# Fitting a nanobody to a corrinoid adenosyltransferase

The site on this corrinoid adenosyltransferase posed a problem of mixed chemistry. Its helices and adjoining loop placed valines, leucines and alanines among acidic and basic side chains. A binder had to cover the nonpolar surface while leaving the nearby charges with either a partner or access to water.

The binder was a nanobody of 116 residues. All structures and binding effects described here came from computation, not from measurement.

Target sequence: MSAARRTSARVTTRTGDGGDTSLFSKDRVRKTDPRIDALGDLDEAQSAIGMARAMAPRSSLGRELLELQRGLYVAMSEVATPRLDLARLPQRIDAAALERLDRALEKARASVRVEGRFVIPGETRIAAAVDYARTVARRAERSVVACVDAGLVDADPLLPWLNRASDFLFVLARASERAPRPAKSATAKSQAKTRRAKR

Starting nanobody: EVKLVESGGGLVQPGGSLRLSCAASGSISDFYVVGWYRQTPGKQRDLVADINRKGREFYGDSVKGRFTISRDNTKNTVYLQMNSLKPEDTAVYYCYGYERDSGTYWGQGTQVTVSS

Computed backbone of the complex, before any changes:
């Protein structure tokens, strides 16, 4: 299974006392547990973003991608943790994390100008990699929905955060293409997608 | 756009009961989850209970065994039966729901006060 799952298990040792281990062991993870699939999909999204970041070292794009990877690491830890034990996590995807991502998305969206063209991924290697990571992140979001449906994972704000992460990747891909156009037509594709994607 | 309106709050003695209702202005049958948070002044909202679209219920540790959540999709209403109330249950209770395309909906809150 993914390295993220083993990393999430470290939560049981972060306090340095023996009590955490007993709380974690109360809920055994079964092979058909949808959390296993969600963790694998999140781990893949983490890796896909990493591939894109490796193409953009020492850049603002690379820093934004790294921040998303750090958020995905937190999301994986949360998905791996039984709901009753969430208070013991050192970090969760919380309202502040969602607000920070929303602000980053709004700022990036304001700086992107795309006018009059359909977006077909592949304009540059970096944008193609970011668009691929976006699609993997969208599939991971659906896997986390299955966990929410099974009653295993808190929906809010984790699901909104994951949704915004894929929107942010879309905008970052567009920004990486260096297509500076006037803003009056730049929102057409974003507006047609969803209202959240435009924001 | 769905609006959520809470009712049923009030003043109650310790050990008493209240039933909160959350009426939605539209369908909640496709919401992934509906539920209740509570907040005391100066603190973050705490998840009290939720019920997902598959009918699975979840309760926070401090209320498990005392509170019961339910949903009636035909009336677009979420209920929270609160029994054996304690002073620490005093808070503003917010109804919430999450729907994939529209996001999270919050009610305006209803005050529950438990005091002798």

Residues are numbered sequentially along each chain, not by an antibody scheme. Every change was made in the nanobody, and each variant was built on the best design up to that point, called the current lead.

## Contacts across the three CDR loops

Arg100Gly removed a CDR3 side chain that only grazed the target's Glu141 and Arg142. Against the current lead, still the starting design, the prediction came out worse. The variant had no reliably placed complex. So light a contact did not explain the loss, although glycine may have made the loop too flexible.

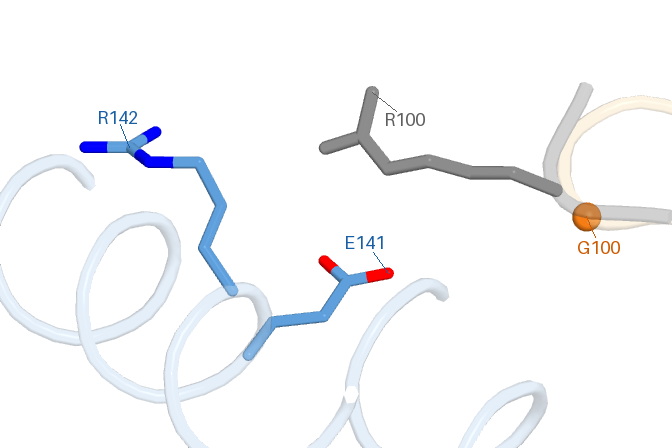
Arg100Gly beside target Glu141 and Arg142, with the old side chain in gray, the new residue in orange and the target's residues in blue. These views use one predicted model apiece and draw its polar contacts as dashes; the text goes by what most predictions agree on, which may be fewer bonds.

Tyr32Phe/Asp50Val altered two loops. In CDR1, Tyr32 had rested against the target's Val145 and Leu159, while Asp50 in CDR2 formed a salt bridge with target Arg83 and lay near the like charge of target Asp154. The result was predicted to be a poorer binder than the current lead, and its position on the target was uncertain. Losing the salt bridge was a plausible cause, but its effect could not be separated from that of losing the tyrosine hydroxyl.

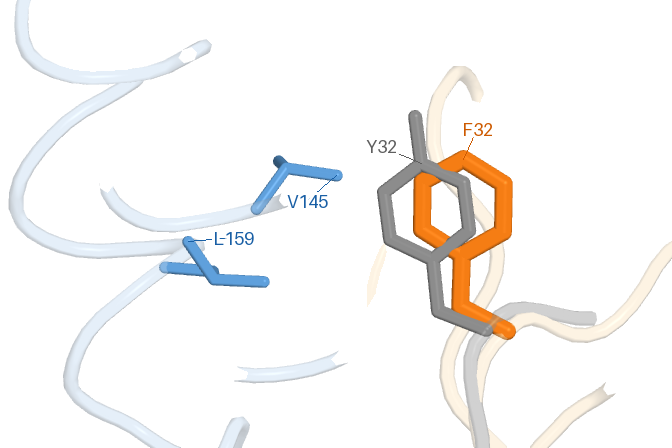
Tyr32Phe with target Val145 and Leu159, the variant laid onto the earlier design's pose.

Phe58Asn replaced a CDR2 ring that lay against the target's Arg83 and Leu84. The change was predicted to impair binding, and no dependable binding mode emerged. A phenyl ring can cover both a leucine and the long side chain of an arginine, which a small polar amide probably could not do.

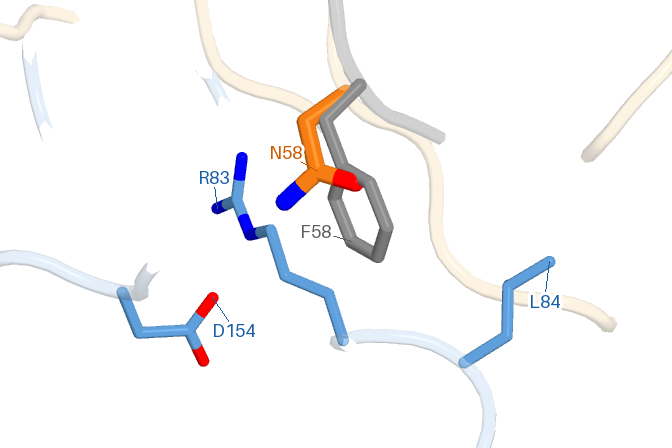
Phe58Asn, overlaid on the earlier design's pose, with target Arg83, Leu84 and Asp154.

Arg53Ile put a branched hydrocarbon in place of the CDR2 arginine that formed a salt bridge with the target's Asp149. Compared with the current lead, this variant ranked lower for predicted binding. Its contacts could not be assigned. Isoleucine may have been a poor neighbour for the carboxylate, or its branching may have strained the loop.

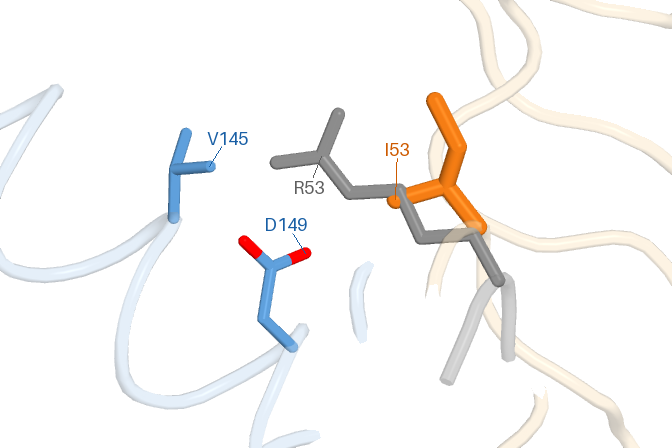
Arg53Ile near target Val145 and Asp149.

Val33Trp/Arg53Lys enlarged a CDR1 valine that just reached the target's Ala155 and exchanged the arginine paired with target Asp149 for another cation. The computed outcome was worse than for the current lead, with no clear docking arrangement. Since the charge was preserved, crowding by tryptophan or the different shape of lysine could have been responsible.

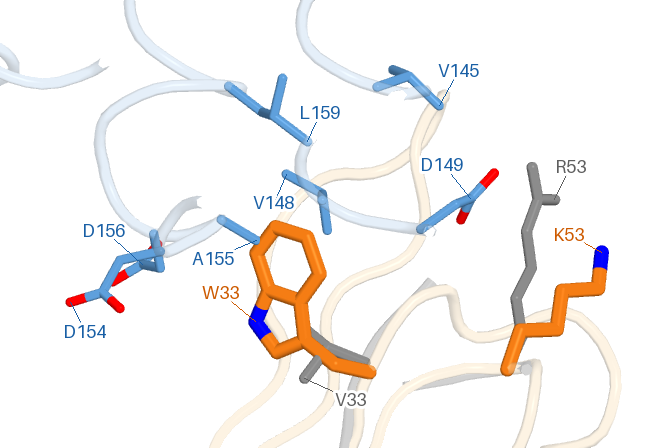
Val33Trp/Arg53Lys on the earlier design's pose, with target residues including Val148, Asp149 and Ala155.

## Around the target helix from Val145 to Ala150

Tyr32His placed a smaller, more polar ring where tyrosine had touched the target's Val145 and Leu159. It was predicted to give a far better binder and became the current lead.

His32 kept the contact with target Val145, and it both touched and hydrogen-bonded to target Asp149. Elsewhere, the binder's Val33 settled against target Val148 and its Arg100 against target Arg142, while its Arg56 eased away from target Ala150 and its Tyr98 left target Pro160. Histidine probably suited this boundary between nonpolar and acidic surface because one compact ring could serve both.

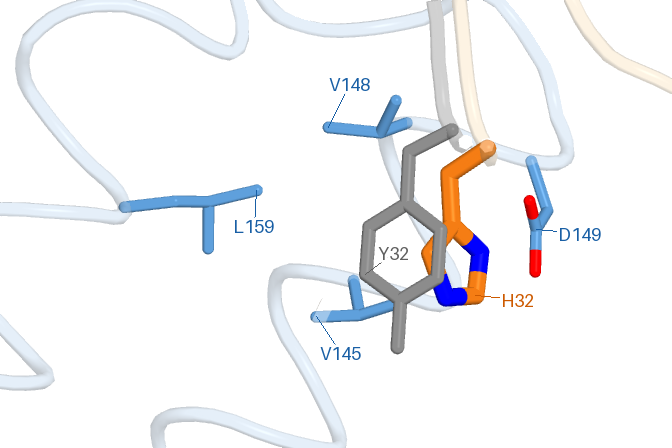
Tyr32His among target Val145, Val148, Asp149 and Leu159.

Arg56Lys changed a CDR2 residue that now only brushed the target's Ala150. The change was predicted to improve binding and was carried forward with His32. Lys56 made a hydrogen bond to the backbone of that alanine. Carbonyls at the end of a helix often lack partners, and the small ammonium group may have reached this one more easily than the broad guanidinium did.

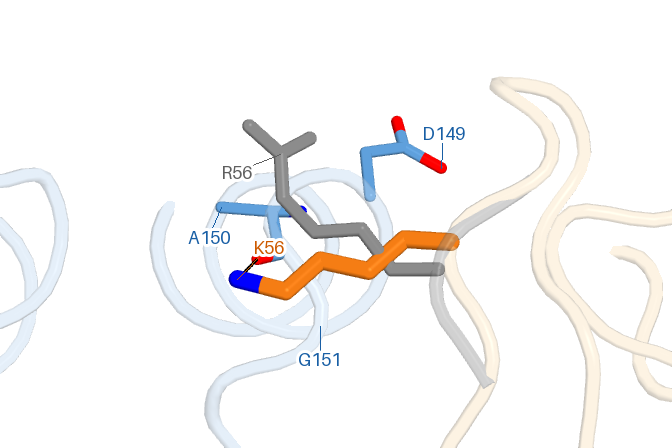
Arg56Lys beside target Asp149, Ala150 and Gly151.

Arg53Ala/Tyr98Asn removed the salt bridge to target Asp149 together with a CDR3 ring that covered the target's Val145, Ala155 and Leu159. Set against the current lead, the variant ranked far lower for predicted binding and could not be placed with confidence. Uncovering that nonpolar patch was a likely cost, though neither change was tested alone.

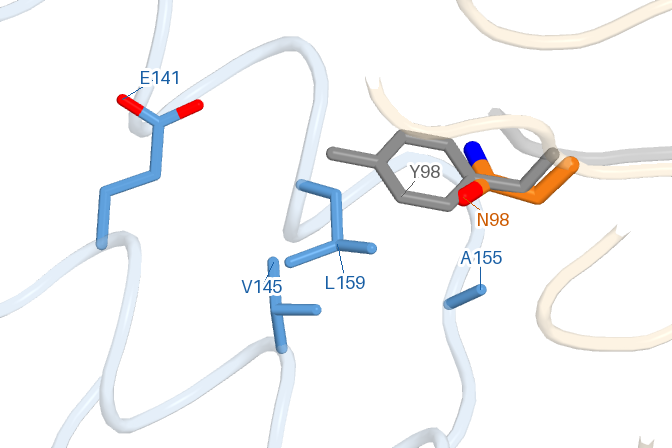
Tyr98Asn with target Glu141, Val145, Ala155 and Leu159.

Asn52Gly deleted a CDR2 amide that hydrogen-bonded to the backbone of the target's Val148 and Asp149. The prediction was about equivalent to that for the current lead, which therefore kept Asn52.

Gly52 made little contact, but the binder's Arg53 and Lys54 both gained main-chain hydrogen bonds to the backbone of target Asp149. Arg53 now lay against that aspartate without its salt bridge, and the binder's Tyr37 lost a hydrogen bond to the backbone of target Asp156. The gains and losses seemed to cancel. Because the salt bridge proved dispensable here, the earlier setbacks involving Arg53 may have reflected more than charge pairing.

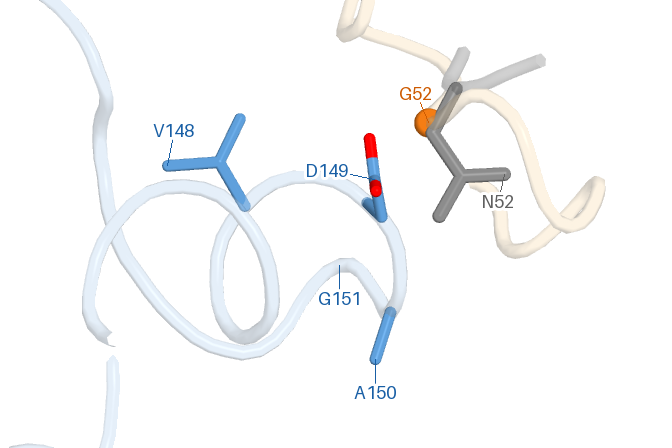
Asn52Gly beside target Val148, Asp149, Ala150 and Gly151.

## CDR2 and the target's Arg83 and Leu84

Val33Arg/Phe58Leu introduced a charge where valine had met the target's Val148, and an aliphatic side chain where phenylalanine had met its Arg83 and Leu84. This was predicted to be a far poorer binder than the current lead. No trustworthy complex was obtained. A long cation may have fitted badly at a small nonpolar contact, and leucine may have covered less than the ring had.

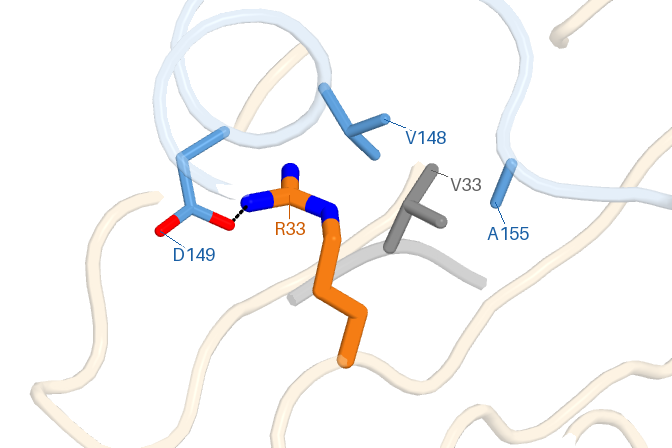
Val33Arg near target Val148, Asp149 and Ala155.

Phe58Ile changed only the residue facing the target's Arg83 and Leu84, keeping it hydrophobic. It was predicted to impair binding severely, and the nanobody's placement became uncertain. This suggested that hydrophobicity alone was insufficient, and that the size or flat face of the ring mattered.

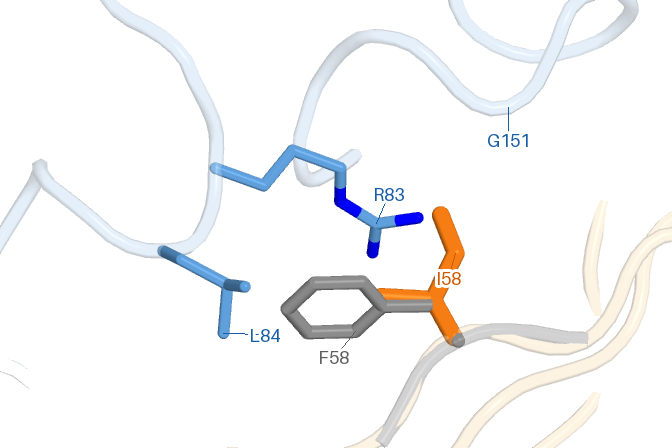
Phe58Ile, superimposed on the earlier design's pose, with target Arg83, Leu84 and Gly151.

Arg53Ser/Phe58Leu shortened the partner of target Asp149 and again replaced the ring on target Arg83 and Leu84. Relative to the current lead, it ranked far lower for computed binding, without a well-defined interface. Both variants containing Leu58 had now fared badly, consistent with a need for the ring, but each carried a second change that could have contributed.

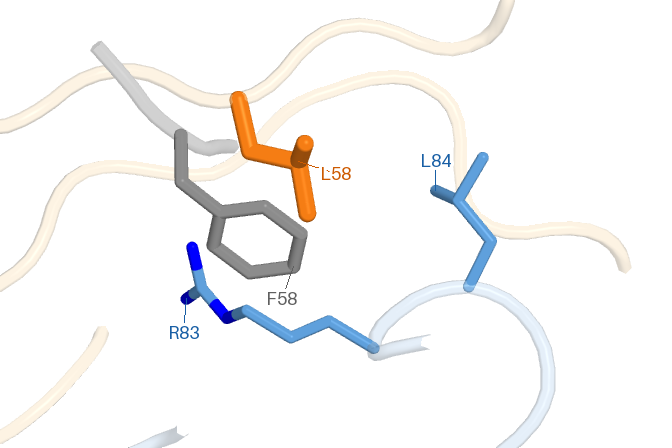
Phe58Leu with target Arg83 and Leu84.

Phe58Val put a still smaller hydrocarbon at the contact with the target's Arg83 and Leu84. The prediction was far worse than for the current lead, and the bound arrangement was unresolved. Like isoleucine, valine branches close to the backbone, and it probably lacked the reach to span both target side chains.

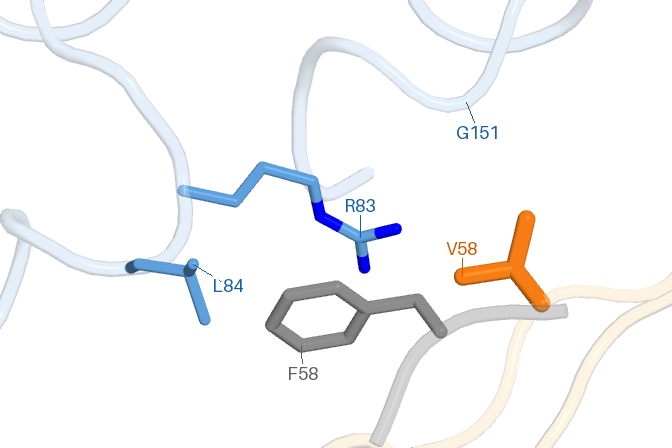
Phe58Val near target Arg83, Leu84 and Gly151.

Phe58Arg exchanged the ring on the target's Arg83 and Leu84 for a long side chain with a flat, charged tip. The variant was predicted to bind far more poorly than the current lead and gave no credible set of contacts. Length and a planar group apparently could not replace the phenyl ring, and repulsion from target Arg83 may have added to the cost.

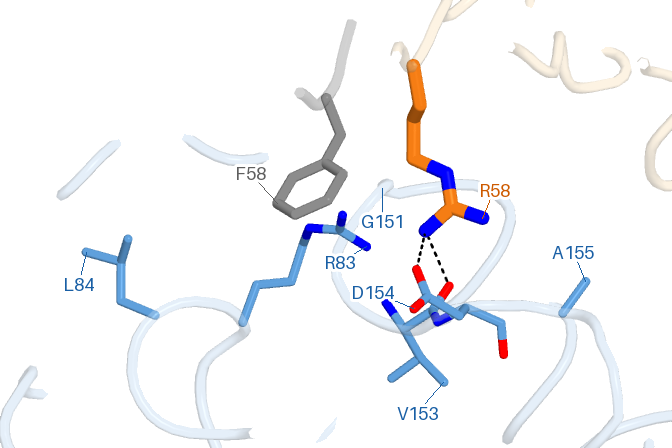
Phe58Arg with target residues including Arg83, Leu84 and Asp154.

Phe58Asn removed the same ring contact with target Arg83 and Leu84, this time in a nanobody carrying His32 and Lys56. It was predicted to weaken binding greatly, again with no settled position on the target. The gains along the other helix evidently did not make this contact redundant.

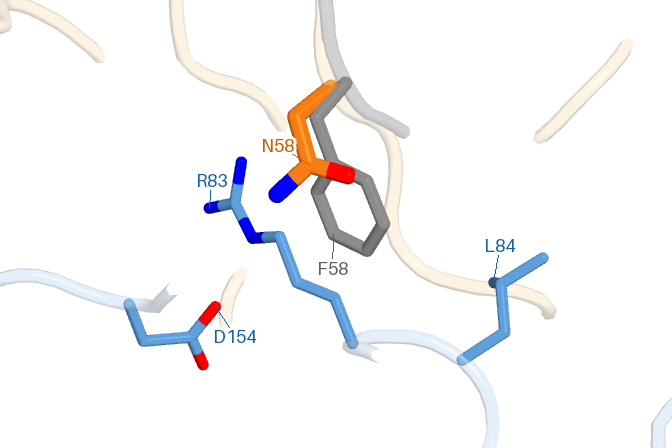
Phe58Asn laid onto the earlier design's pose, beside target Arg83, Leu84 and Asp154.

## CDR2 and its neighbouring loops

Asn52Gly/Thr104Ser removed the amide bonded to the backbone of target Val148 and Asp149, and trimmed a CDR3 threonine that hydrogen-bonded to target Asp156. Benchmarked against the current lead, the variant ranked higher for predicted binding, and both changes were kept.

CDR2 rearranged as it had with glycine alone. The binder's Arg53 and Lys54 bonded backbone to backbone with target Asp149, Arg53 traded its salt bridge for close packing, and Tyr37 lost its hydrogen bond. Ser104 only skimmed the target's Asp156 and Pro160. Since Asn52Gly alone had been neutral in the same design, the serine appeared to tip the balance, either by itself or together with the glycine. Its contacts did not explain why.

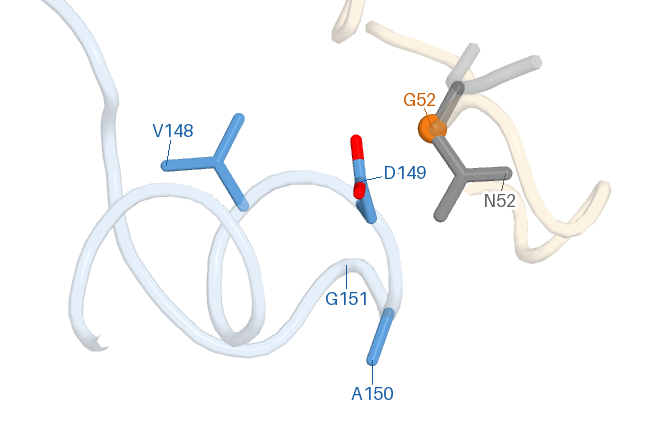
Asn52Gly in the paired variant, with target Val148, Asp149, Ala150 and Gly151.

His32Arg/Phe58Lys replaced two rings with flexible cations. The histidine had touched target Val145 and hydrogen-bonded to target Asp149, and the phenylalanine had covered target Arg83 and Leu84. The computed result was far worse than for the current lead, with no convincing complex. Loss of Phe58 could have sufficed, judging by the single changes there, so little could be learned about Arg32.

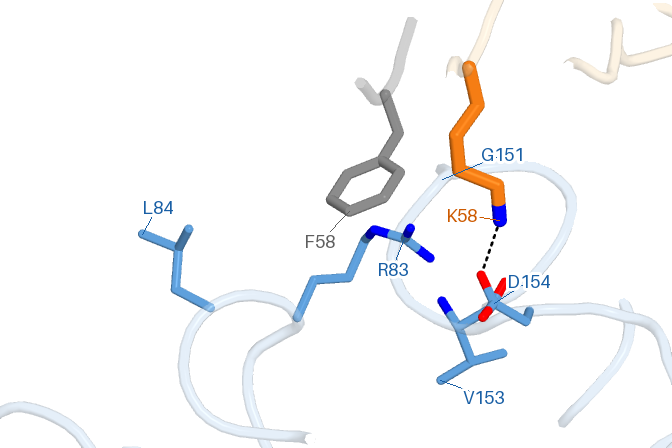
Phe58Lys with target residues including Arg83, Leu84 and Asp154.

Lys56Leu/Phe58Tyr took the charge from a side chain that by then rested on the target's Ala150, and added a hydroxyl to the ring on its Arg83 and Leu84. The variant was predicted to be a far poorer binder than the current lead. Yet Leu56 and Tyr58 touched the same target residues as their predecessors, so the contacts left the loss unexplained. Leucine may have forfeited a favourable charge near the helix end, or the hydroxyl may have been costly to accommodate.

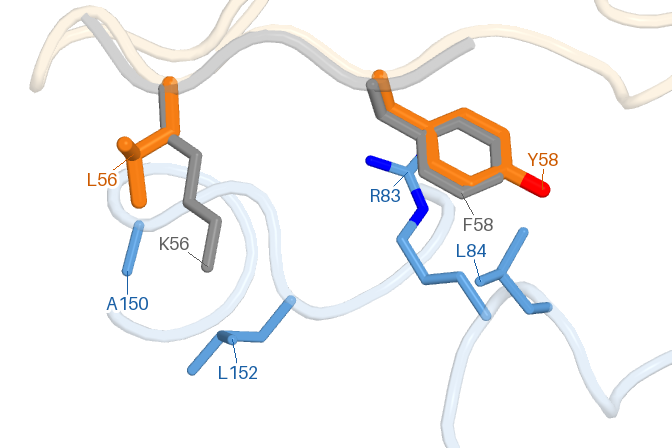
Lys56Leu/Phe58Tyr with target Arg83, Leu84, Ala150 and Leu152.

## The whole interface

The best design carried Tyr32His/Asn52Gly/Arg56Lys/Thr104Ser. It ranked far above the starting nanobody for predicted binding, and its interface was modelled with confidence.

Final nanobody: EVKLVESGGGLVQPGGSLRLSCAASGSISDFHVVGWYRQTPGKQRDLVADIGRKGKEFYGDSVKGRFTISRDNTKNTVYLQMNSLKPEDTAVYYCYGYERDSGSYWGQGTQVTVSS

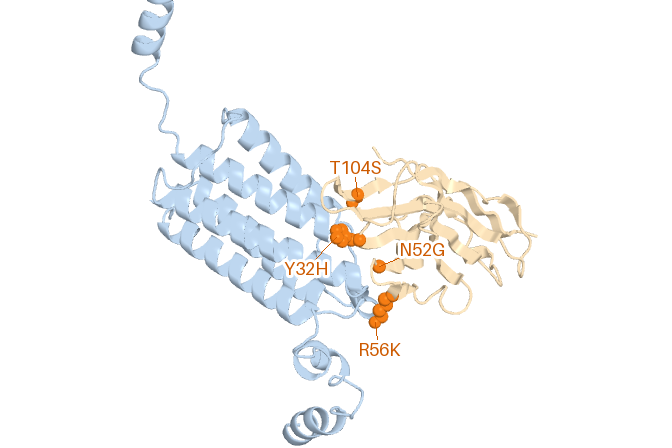
The final complex, with the target in pale blue, the binder in pale orange and the side chains that differ from the start as orange spheres.

The predictions favoured a binder that held two patches of the target. At the target's Arg83 and Leu84, they preferred phenylalanine at binder position 58, with Asp50 supplying a salt bridge to the arginine. Along the target helix from Val145 to Ala150, they preferred histidine at binder position 32, where it combined nonpolar contact with a hydrogen bond to target Asp149, and lysine over arginine at position 56.

Glycine at binder position 52 appeared to let the main chain of Arg53 and Lys54 meet that same aspartate, but it came out ahead only when paired with Ser104. The binder's small Val33 covered target Val148, and its aromatic Tyr98 covered target Leu159 and Pro160. These two residues and Asp50 seemed worth keeping, although they were altered only in paired changes.

Above all, the predictions argued against aliphatic, small polar or charged replacements for the binder's Phe58. They also disfavoured isoleucine in place of Arg53 and glycine in place of Arg100, even though that CDR3 arginine had hardly touched the target when it was changed.